# Reading an Interface: A Binder for an Actinomycete Transcriptional Regulator

The target is a transcriptional regulator from Actinomycetes; the chain shown may be one domain of it.

Target sequence: MIADDKGAVPRGYRFADHVPYDTPDDLSELQGPTSGIVRVGPHIDTSQDPTYDLADASDLIALYSAVVRAGSADDHRRLLDRATLERLWPDLVLPHRCRETWTAHFPRLRTLGLRALSV

Starting minibinder: MKKVKGILEDDYGNYYLHILEVPGEPPIPNKVYFIKNPKIVEILKKNYGKFVIIKEDKFALFLEEILEILD

This is the structural model for those sequences.
């Protein structure tokens, strides 16, 4: 816990009540890599090997799911590509509150997020 | 293999365990394990609030197996 003035943990703190989700300001900012190998920090992925091959569809979905859920706006700009995000959005594995945060900010994603029902 | 405590949530028919605590590790905001196996969902419903030892998938996105339930 990053300490404020004297306390590391505020009174009445509950993780579940206040887990924040960050987003970029605009999807056009998302010009990250579309090929090669990507490594992420432990704030995004605590797995044994946090490296992703962008040519592998399963790796790509896992990377985008983790970065959307746990990344800062700067992580989003560095790691996500807009066209790729829009293509993958229906298949991303995200908590409801995360998906709602992003679709509230980017209504285009809401229409894409109905993969099974969107036609 | 990982020891965790969390809250089971249902999201569009997809269950996940929202992680509250991983002993010995700093908390990661918004960490979840999605659950495909309905038997695991039933075990977690019956064992609310307990620590469990789990097997995770390659990228720690899915909970593949409950190895042990702790007091």
């Amino acid at each position: 816990m990053i300490a404020d003035d004297k306390g590391a943990v505020p009174r009445g703190y509950r993780f579940a009540d206040h887990v924040p989700y960050d987003t970029p300001d605009d999807l056009s900012e998302l010009q990250g890599p579309t090929s090669g190998i990507v490594r992420v920090g432990p704030h995004i992925d605590t797995s044994q090997d946090p490296t992703y091959d962008l040519a592998d569809a399963s790796d790509l979905i896992a990377l985008y799911s983790a970065v959307v859920r746990a990344g800062s706006a700067d992580d989003h700009r560095r790691l996500l590509d807009r066209a790729t995000l829009e293509r993958l959005w229906p298949d991303l594995v995200l908590p409801h509150r995360c998906r709602e945060t992003w679709t509230a900010h980017f209504p285009r994603l809401r229409t894409l997020g109905l993969r099974a029902l969107s036609v | 293999m990982k020891k965790v405590k969390g809250i089971l949530e249902d999201d569009y028919g997809n269950y996940y365990l929202h992680i509250l605590e991983v002993p010995g590790e700093p908390p990661i905001p918004n960490k979840v394990y999605f659950i495909k196996n309905p038997k695991i969902v039933e075990i977690l419903k019956k064992n609310y609030g307990k620590f469990v030892i789990i097997k995770e998938d390659k990228f720690a996105l899915f909970l593949e197996e409950i190895l042990e339930i702790l007091d």

Every structure and every binding outcome described here is computed; none has been measured.

## Strand 3 and the loops around it

Is Phe34Tyr something to regret ordering, binding-wise? The starting design is the current lead. Its Phe34, on strand 3, packs against the target's Val93, Leu94 and Pro95.

Probably: predicted binding gets worse, and the lead stays as it was. The model gives no reliable placement for Tyr34, so its contacts can't be read. A likely reason is that tyrosine brings a polar hydroxyl to a mostly greasy patch.

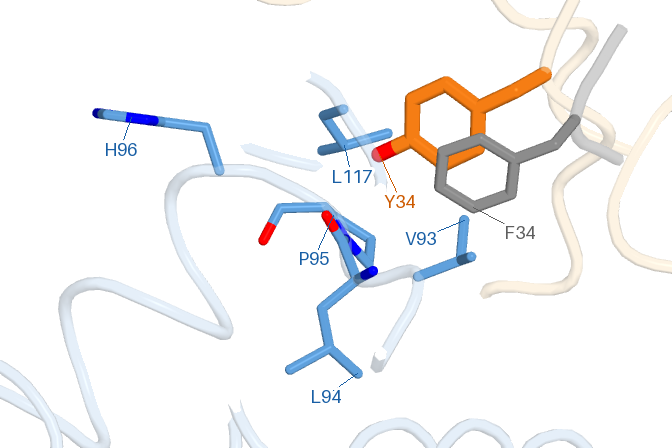
Phe34Tyr in close-up, with the old side chain in gray, the new one in orange and the target's Val93, Leu94, Pro95, His96 and Leu117 in blue. Here and below, any dashes link polar atoms that lie close in one sampled model; a bond that most other predictions lack is treated as absent in the text.

Does Asn37Asp cost anything in binding to the target? Asn37 sits in the loop just after strand 3 and has no steady contact with the target.

No cost: predicted binding holds at about the same level, though the lead is not replaced. Asp37 touches nothing on the target either, which fits the flat result. Elsewhere, the binder's Lys2 picks up a hydrogen bond to the target's Thr46, with no visible benefit.

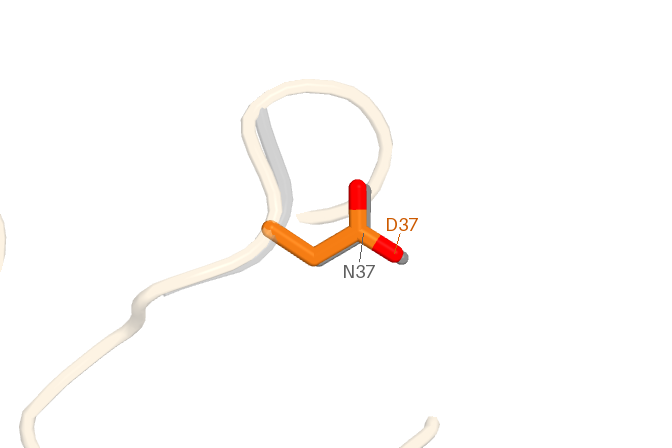
Asn37Asp in close-up, with the old binder laid onto the new pose and no target residue close enough to be drawn.

Rank Phe62Leu against the current lead: which binds the target more strongly? Phe62 lies in the loop near the binder's C-terminal end, where its ring packs on the target's Val93.

The lead does, by a large predicted margin, and it keeps its place. No trustworthy position emerges for Leu62. Leucine is still greasy, so the likelier loss is the broad aromatic ring rather than hydrophobic character as such.

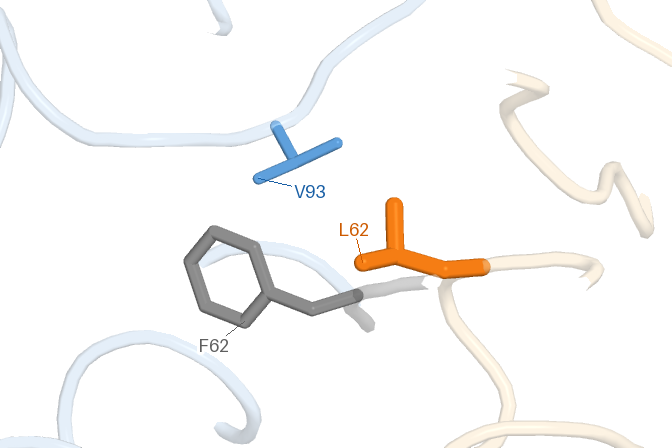
Phe62Leu in close-up, with the target's Val93.

Would Lys2Leu/Asn30Ile compromise the binder's hold on the target? Lys2, on strand 1, only grazes the target's Thr46. Asn30, in the loop before strand 3, packs on the target's Val19, while its backbone hydrogen-bonds to the target's Arg69.

Very likely: the hold is predicted to be far weaker, so neither substitution is kept. Neither new side chain can be placed with confidence. Both swaps trade a polar side chain for a greasy one, which may suit these spots poorly, but the pair cannot show which one does the damage.

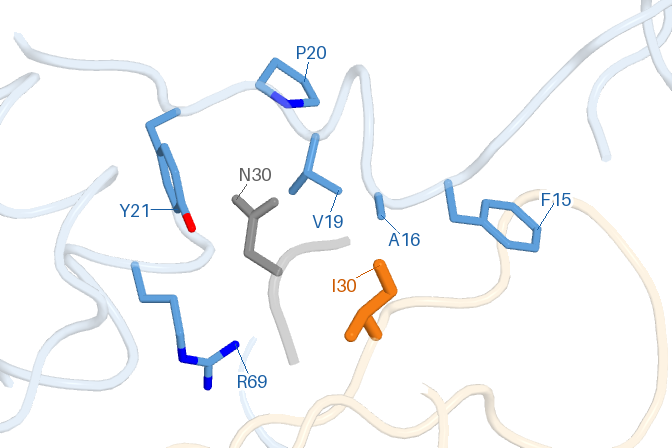
Asn30Ile in close-up, with the variant laid onto the earlier design's pose and the target's Phe15, Ala16, Val19, Pro20, Tyr21 and Arg69 shown.

Should Ile28Leu/Phe34Tyr go into the next affinity-maturation round? Ile28, in the same loop as Asn30, packs on the target's Thr46. Phe34 again covers Val93, Leu94 and Pro95 of the target.

No: the pair is predicted to undermine binding, and the lead stands. Both new side chains lack a dependable placement. Phe34Tyr was predicted to weaken binding on its own, so its added polarity may explain this result too; whether Ile28Leu adds any harm remains open.

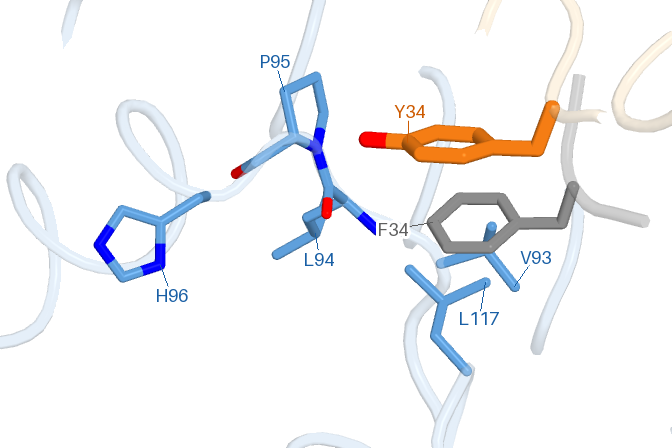
Phe34Tyr in close-up, from the design that also carries Ile28Leu, with the target's Val93, Leu94, Pro95, His96 and Leu117.

## Strands 1 and 2 and the loops that flank them

Give a call on Val22Ile: keep, cut or indifferent? Val22 sits in the loop after strand 2 and makes no steady contact with the target.

Keep: predicted binding improves, and Val22Ile is carried forward in the new lead. Ile22 doesn't touch the target either. Binder residue Asn30 now packs on the target's Ala70, while Ile28 loses its packing on Thr46. These modest exchanges don't really explain the gain.

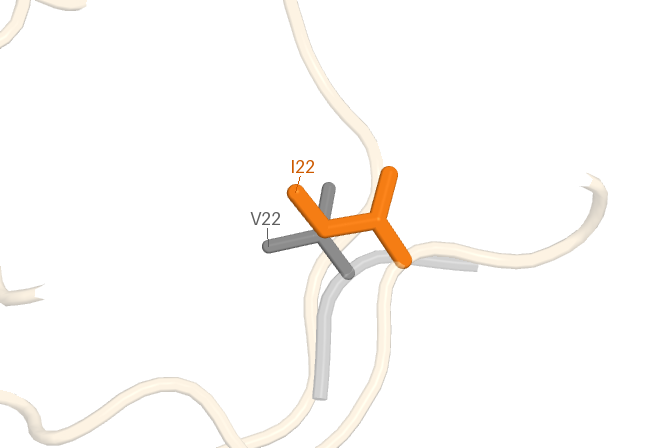
Val22Ile in close-up, with no target residue close enough to be drawn.

Is Ile7Trp/Lys58Asn a design to regret ordering? Ile7, on strand 1, has no steady target contact in the current lead. Lys58, in the loop after strand 4, makes slight contact with the target's Ser47 and Asp59.

Probably, and strongly so: predicted binding falls a long way, and the lead is unchanged. The new residues have no clear modelled position. Asn58 gives up a positive charge near the target's acidic Asp59, a possible cause, but the bulk of Trp7 could matter just as much.

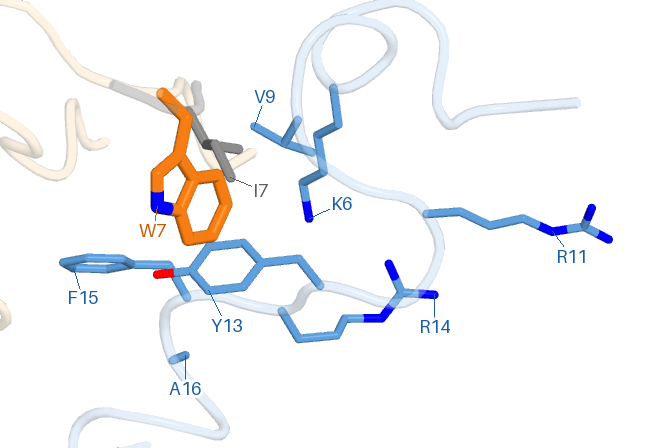
Ile7Trp in close-up, with the target's Lys6, Val9, Arg11, Tyr13, Arg14, Phe15 and Ala16.

Does Asn37Asp/Ile40Leu cost any binding? Neither Asn37 nor Ile40, which sits on helix 1, has a steady contact with the target.

Yes, some binding is predicted to be lost, and the pair is dropped. Both positions still touch nothing. Oddly, strand 1 gains contacts: Ile7 packs on the target's Val9, and Glu9 packs on Arg14 and hydrogen-bonds to the backbone of Phe15. The contacts therefore don't account for the loss. Asn37Asp was neutral alone in an earlier lead, which casts mild suspicion on Ile40Leu.

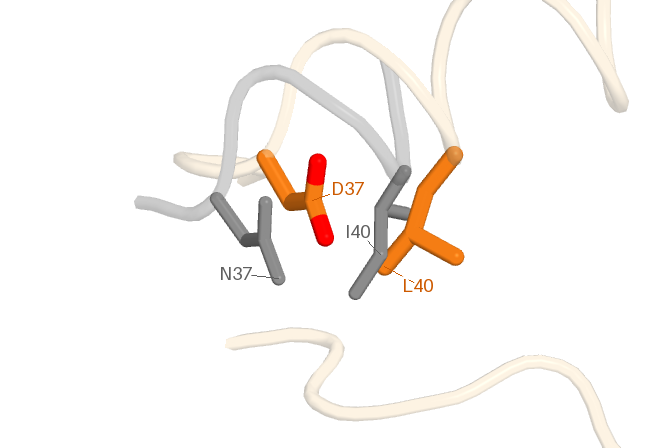
Asn37Asp and Ile40Leu in close-up, with no target residue close enough to be drawn.

Which binds the target more strongly, His18Lys/Ala60Gly or the current lead? His18, on strand 2, packs on the target's Phe15 and Val19. Ala60, in the loop after strand 4, packs on the target's Ser47.

The lead is predicted to be far stronger and remains in place. The model is unsure where either new residue goes. Lys18 sets a charged side chain against two greasy residues, a plausible source of trouble, though Gly60 may contribute.

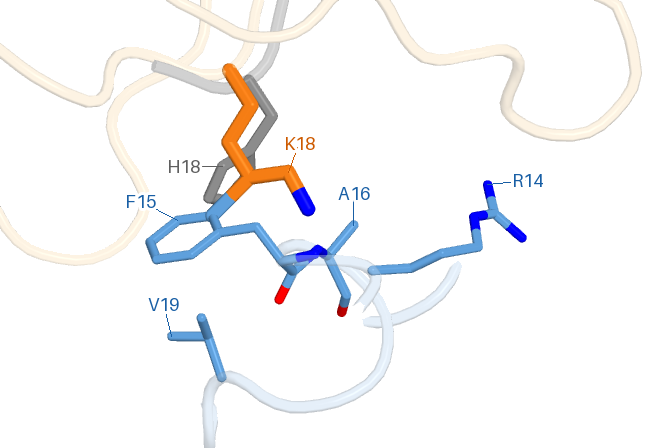
His18Lys in close-up, with the target's Arg14, Phe15, Ala16 and Val19.

Would Lys58Tyr/Leu61Asp loosen the binder's grip? Lys58 still lightly meets the target's Ser47 and Asp59. Leu61, in the same loop, makes only marginal contact with the target's Arg69 in this lead.

Yes, the predicted grip is much weaker, and both substitutions are set aside. No firm contacts can be assigned to Tyr58 or Asp61. As with Asn58, Tyr58 removes the positive charge near Asp59; Asp61 also replaces a greasy side chain with an acid, so the blame can't be divided.

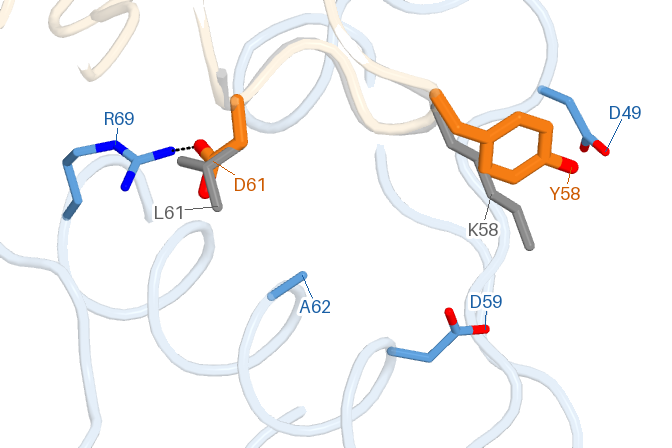
Lys58Tyr and Leu61Asp in close-up, with the target's Asp49, Asp59, Ala62 and Arg69.

Should Glu9Asp/Phe34Val join the next round of maturation? Glu9, on strand 1, packs on the target's Ala16, and Phe34 holds its place against Val93, Leu94 and Pro95.

No: binding is predicted to suffer badly, and the lead carries on without them. Neither replacement settles into a believable position. Both side chains become smaller, which may leave contacts unfilled, but the two effects are not separated.

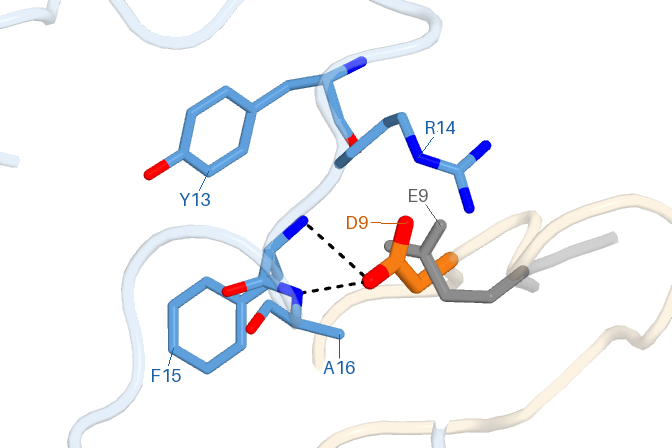
Glu9Asp in close-up, with the target's Tyr13, Arg14, Phe15 and Ala16.

Keep, cut or indifferent on Ala60Gly alone? In the current lead, Ala60 packs on the target's Ser47.

Cut: predicted binding worsens, so alanine stays. Gly60 has no steady target contact, and the binder's Val32 also loses its packing on Arg69. Glu9 gains packing on the target's Phe15 and hydrogen bonds to the backbone of Phe15 and Ala16, evidently without making up the difference. Losing alanine's small side chain is the simplest explanation.

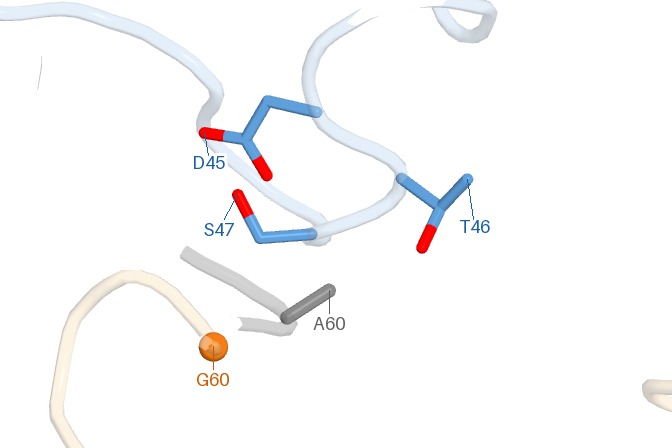
Ala60Gly in close-up, with the target's Asp45, Thr46 and Ser47.

## From the Asn30 loop across to the Phe59 loop

Is Pro29Arg/Pro38Glu one to regret? Pro29, beside Asn30, barely reaches the target's Val19. Pro38, at the start of helix 1, has no steady target contact.

No: predicted binding improves, and both substitutions enter the new lead. Arg29 forms a salt bridge with the target's Asp22, and Ile28 now packs on His43 and Thr46, while Asn30 loses its packing on Ala70. Glu38 still touches nothing. The new pairing of opposite charges may well help, but the pair doesn't prove that Arg29 earns all the credit.

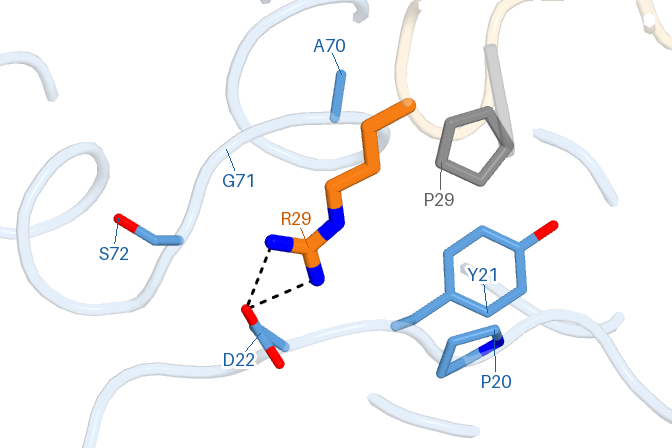
Pro29Arg in close-up, with the target's Pro20, Tyr21, Asp22, Ala70, Gly71 and Ser72.

Does His18Glu/Lys46Asn come at a cost in binding? His18 packs on the target's Phe15 and Val19; Lys46, on helix 1, has no steady target contact.

Yes, a large predicted loss, and the lead is retained. The new side chains can't be located with any certainty. Glu18, like Lys18 before it, puts a charge beside greasy residues, which may be the problem, although Lys46Asn is not ruled out.

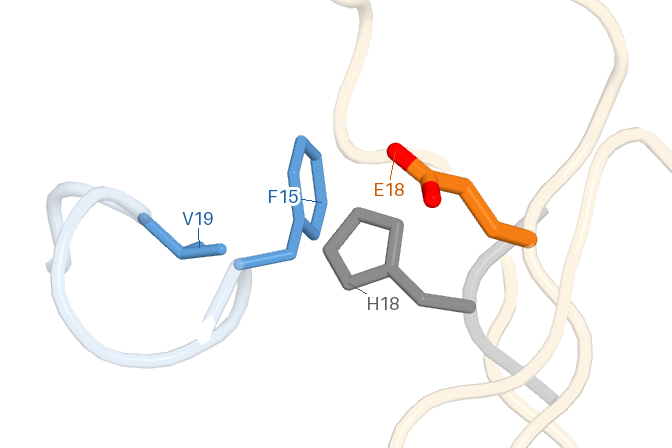
His18Glu in close-up, with the variant laid onto the earlier design's pose and the target's Phe15 and Val19 shown.

How does Asp11Arg/Glu56Asp rank against the current lead? Asp11, on strand 1, packs on the target's Pro95 and His96, and its side chain hydrogen-bonds to the backbone of His96. Glu56, on strand 4, just brushes the target's Ser47.

The lead is predicted to bind far more strongly and is kept. Where Arg11 and Asp56 end up is unclear. Arg11 is larger and reverses the charge, so it probably can't stand in for Asp11, though the part played by Glu56Asp is unknown.

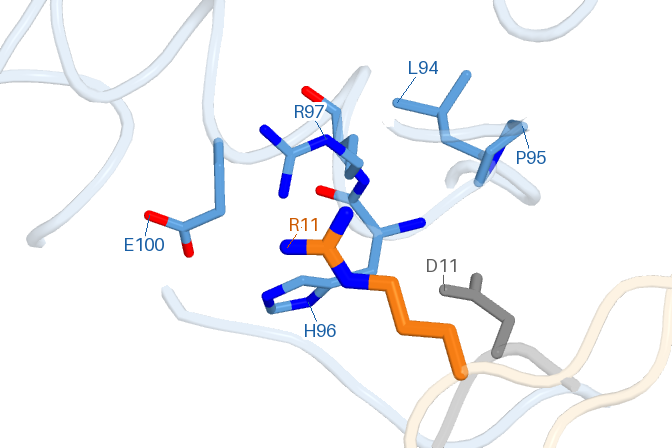
Asp11Arg in close-up, with the variant laid onto the earlier design's pose and the target's Leu94, Pro95, His96, Arg97 and Glu100 shown.

Would Val32Glu/Phe59Asp be likely to weaken the hold? Val32, on strand 3, packs on the target's Arg69 and Pro95. Phe59, in the loop after strand 4, packs on the target's Tyr52, Asp59 and Ala62.

Yes, severely, by prediction, so neither is adopted. Glu32 and Asp59 of the binder both lack a dependable pose. The binder's new Asp59 would bring negative charge near the target's own Asp59, a plausible penalty, but Val32Glu could share the blame.

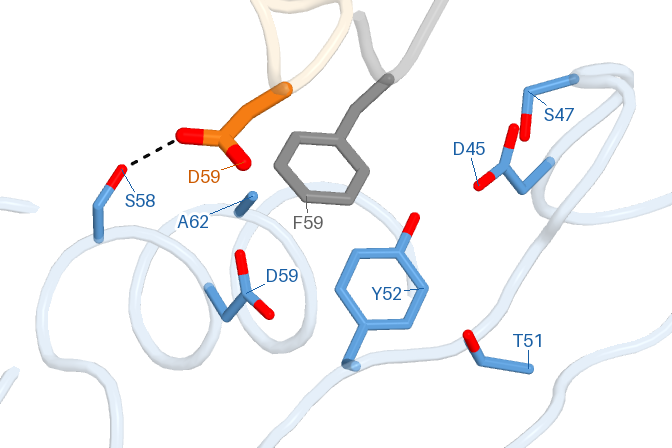
Phe59Asp in close-up, with the target's Asp45, Ser47, Thr51, Tyr52, Ser58, Asp59 and Ala62.

Does His18Ala/Phe59Ser belong in the maturation round? His18 packs on the target's Phe15 and Val19, and Phe59 on Tyr52, Asp59 and Ala62.

Yes: it is predicted to boost binding, and both substitutions are carried forward. The binder shifts in its modelled pose. Ala18 keeps packing on Phe15, while Ser59 makes only faint contact with Ala62. Ile7 moves from Phe15 to Tyr13; Glu9 trades Ala16 for Arg14 and hydrogen-bonds to the backbone of Phe15. Lys2 loses a hydrogen bond to the backbone of Thr46. The rearranged strand 1 contacts may outweigh what is given up, but the two substitutions' shares are unknown.

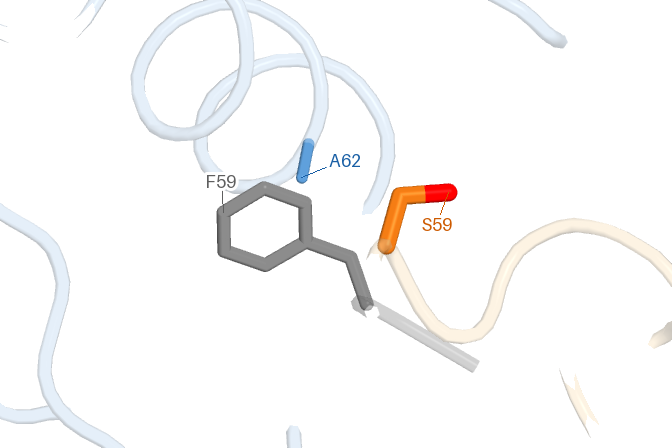
Phe59Ser in close-up, with the old binder laid onto the new pose and the target's Ala62 shown.

This last lead is the overall best. It carries Val22Ile, Pro29Arg, Pro38Glu, His18Ala and Phe59Ser, and is predicted to bind far more strongly than the starting design.

Final design: MKKVKGILEDDYGNYYLAILEIPGEPPIRNKVYFIKNEKIVEILKKNYGKFVIIKEDKSALFLEEILEILD

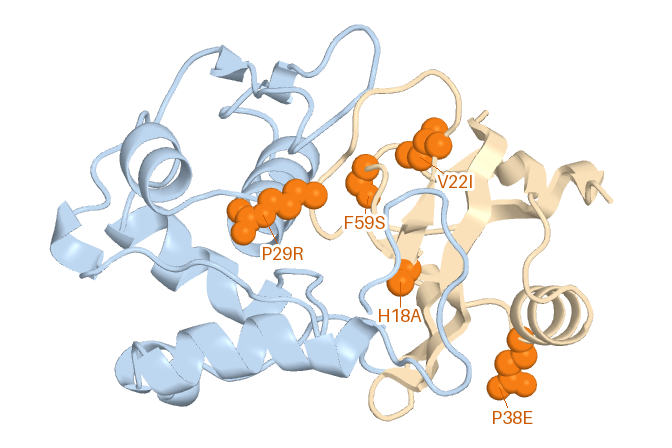
The whole final complex, with the target in pale blue, the binder in pale orange and the side chains that differ from the start as orange spheres.

## What this target wants from a binder

The predictions favor greasy, aromatic side chains against the target's Val93 to Pro95 and Leu117. Phe34 and Phe62 fill that role in the final model. Tyrosine at 34 is predicted to hurt, and leucine at 62 to hurt badly; valine at 34 also appears in a much weaker design, but alongside Glu9Asp.

On strand 1, they favor keeping Asp11 for its contacts with Pro95 and His96, and Glu9 for its contacts with Arg14, Phe15 and Ala16. Both were replaced only in pairs, so their individual importance is not settled.

In the loop before strand 3, a positive side chain at 29 can pair with the target's Asp22, and polar Asn30 suits the surroundings of Val19 and Arg69. At 18, small, uncharged alanine is compatible with Phe15, whereas both designs with a charge there do much worse. At 60, alanine is favored over glycine.

The predictions advise against placing an acid at 59, near the target's Asp59, while serine is tolerated in the best design. They also favor leaving Lys58 and Leu61 alone, with less certainty because their changes were always paired. Finally, Val22Ile is a reminder that a residue with no target contact can still shift the prediction, for reasons the contacts don't reveal.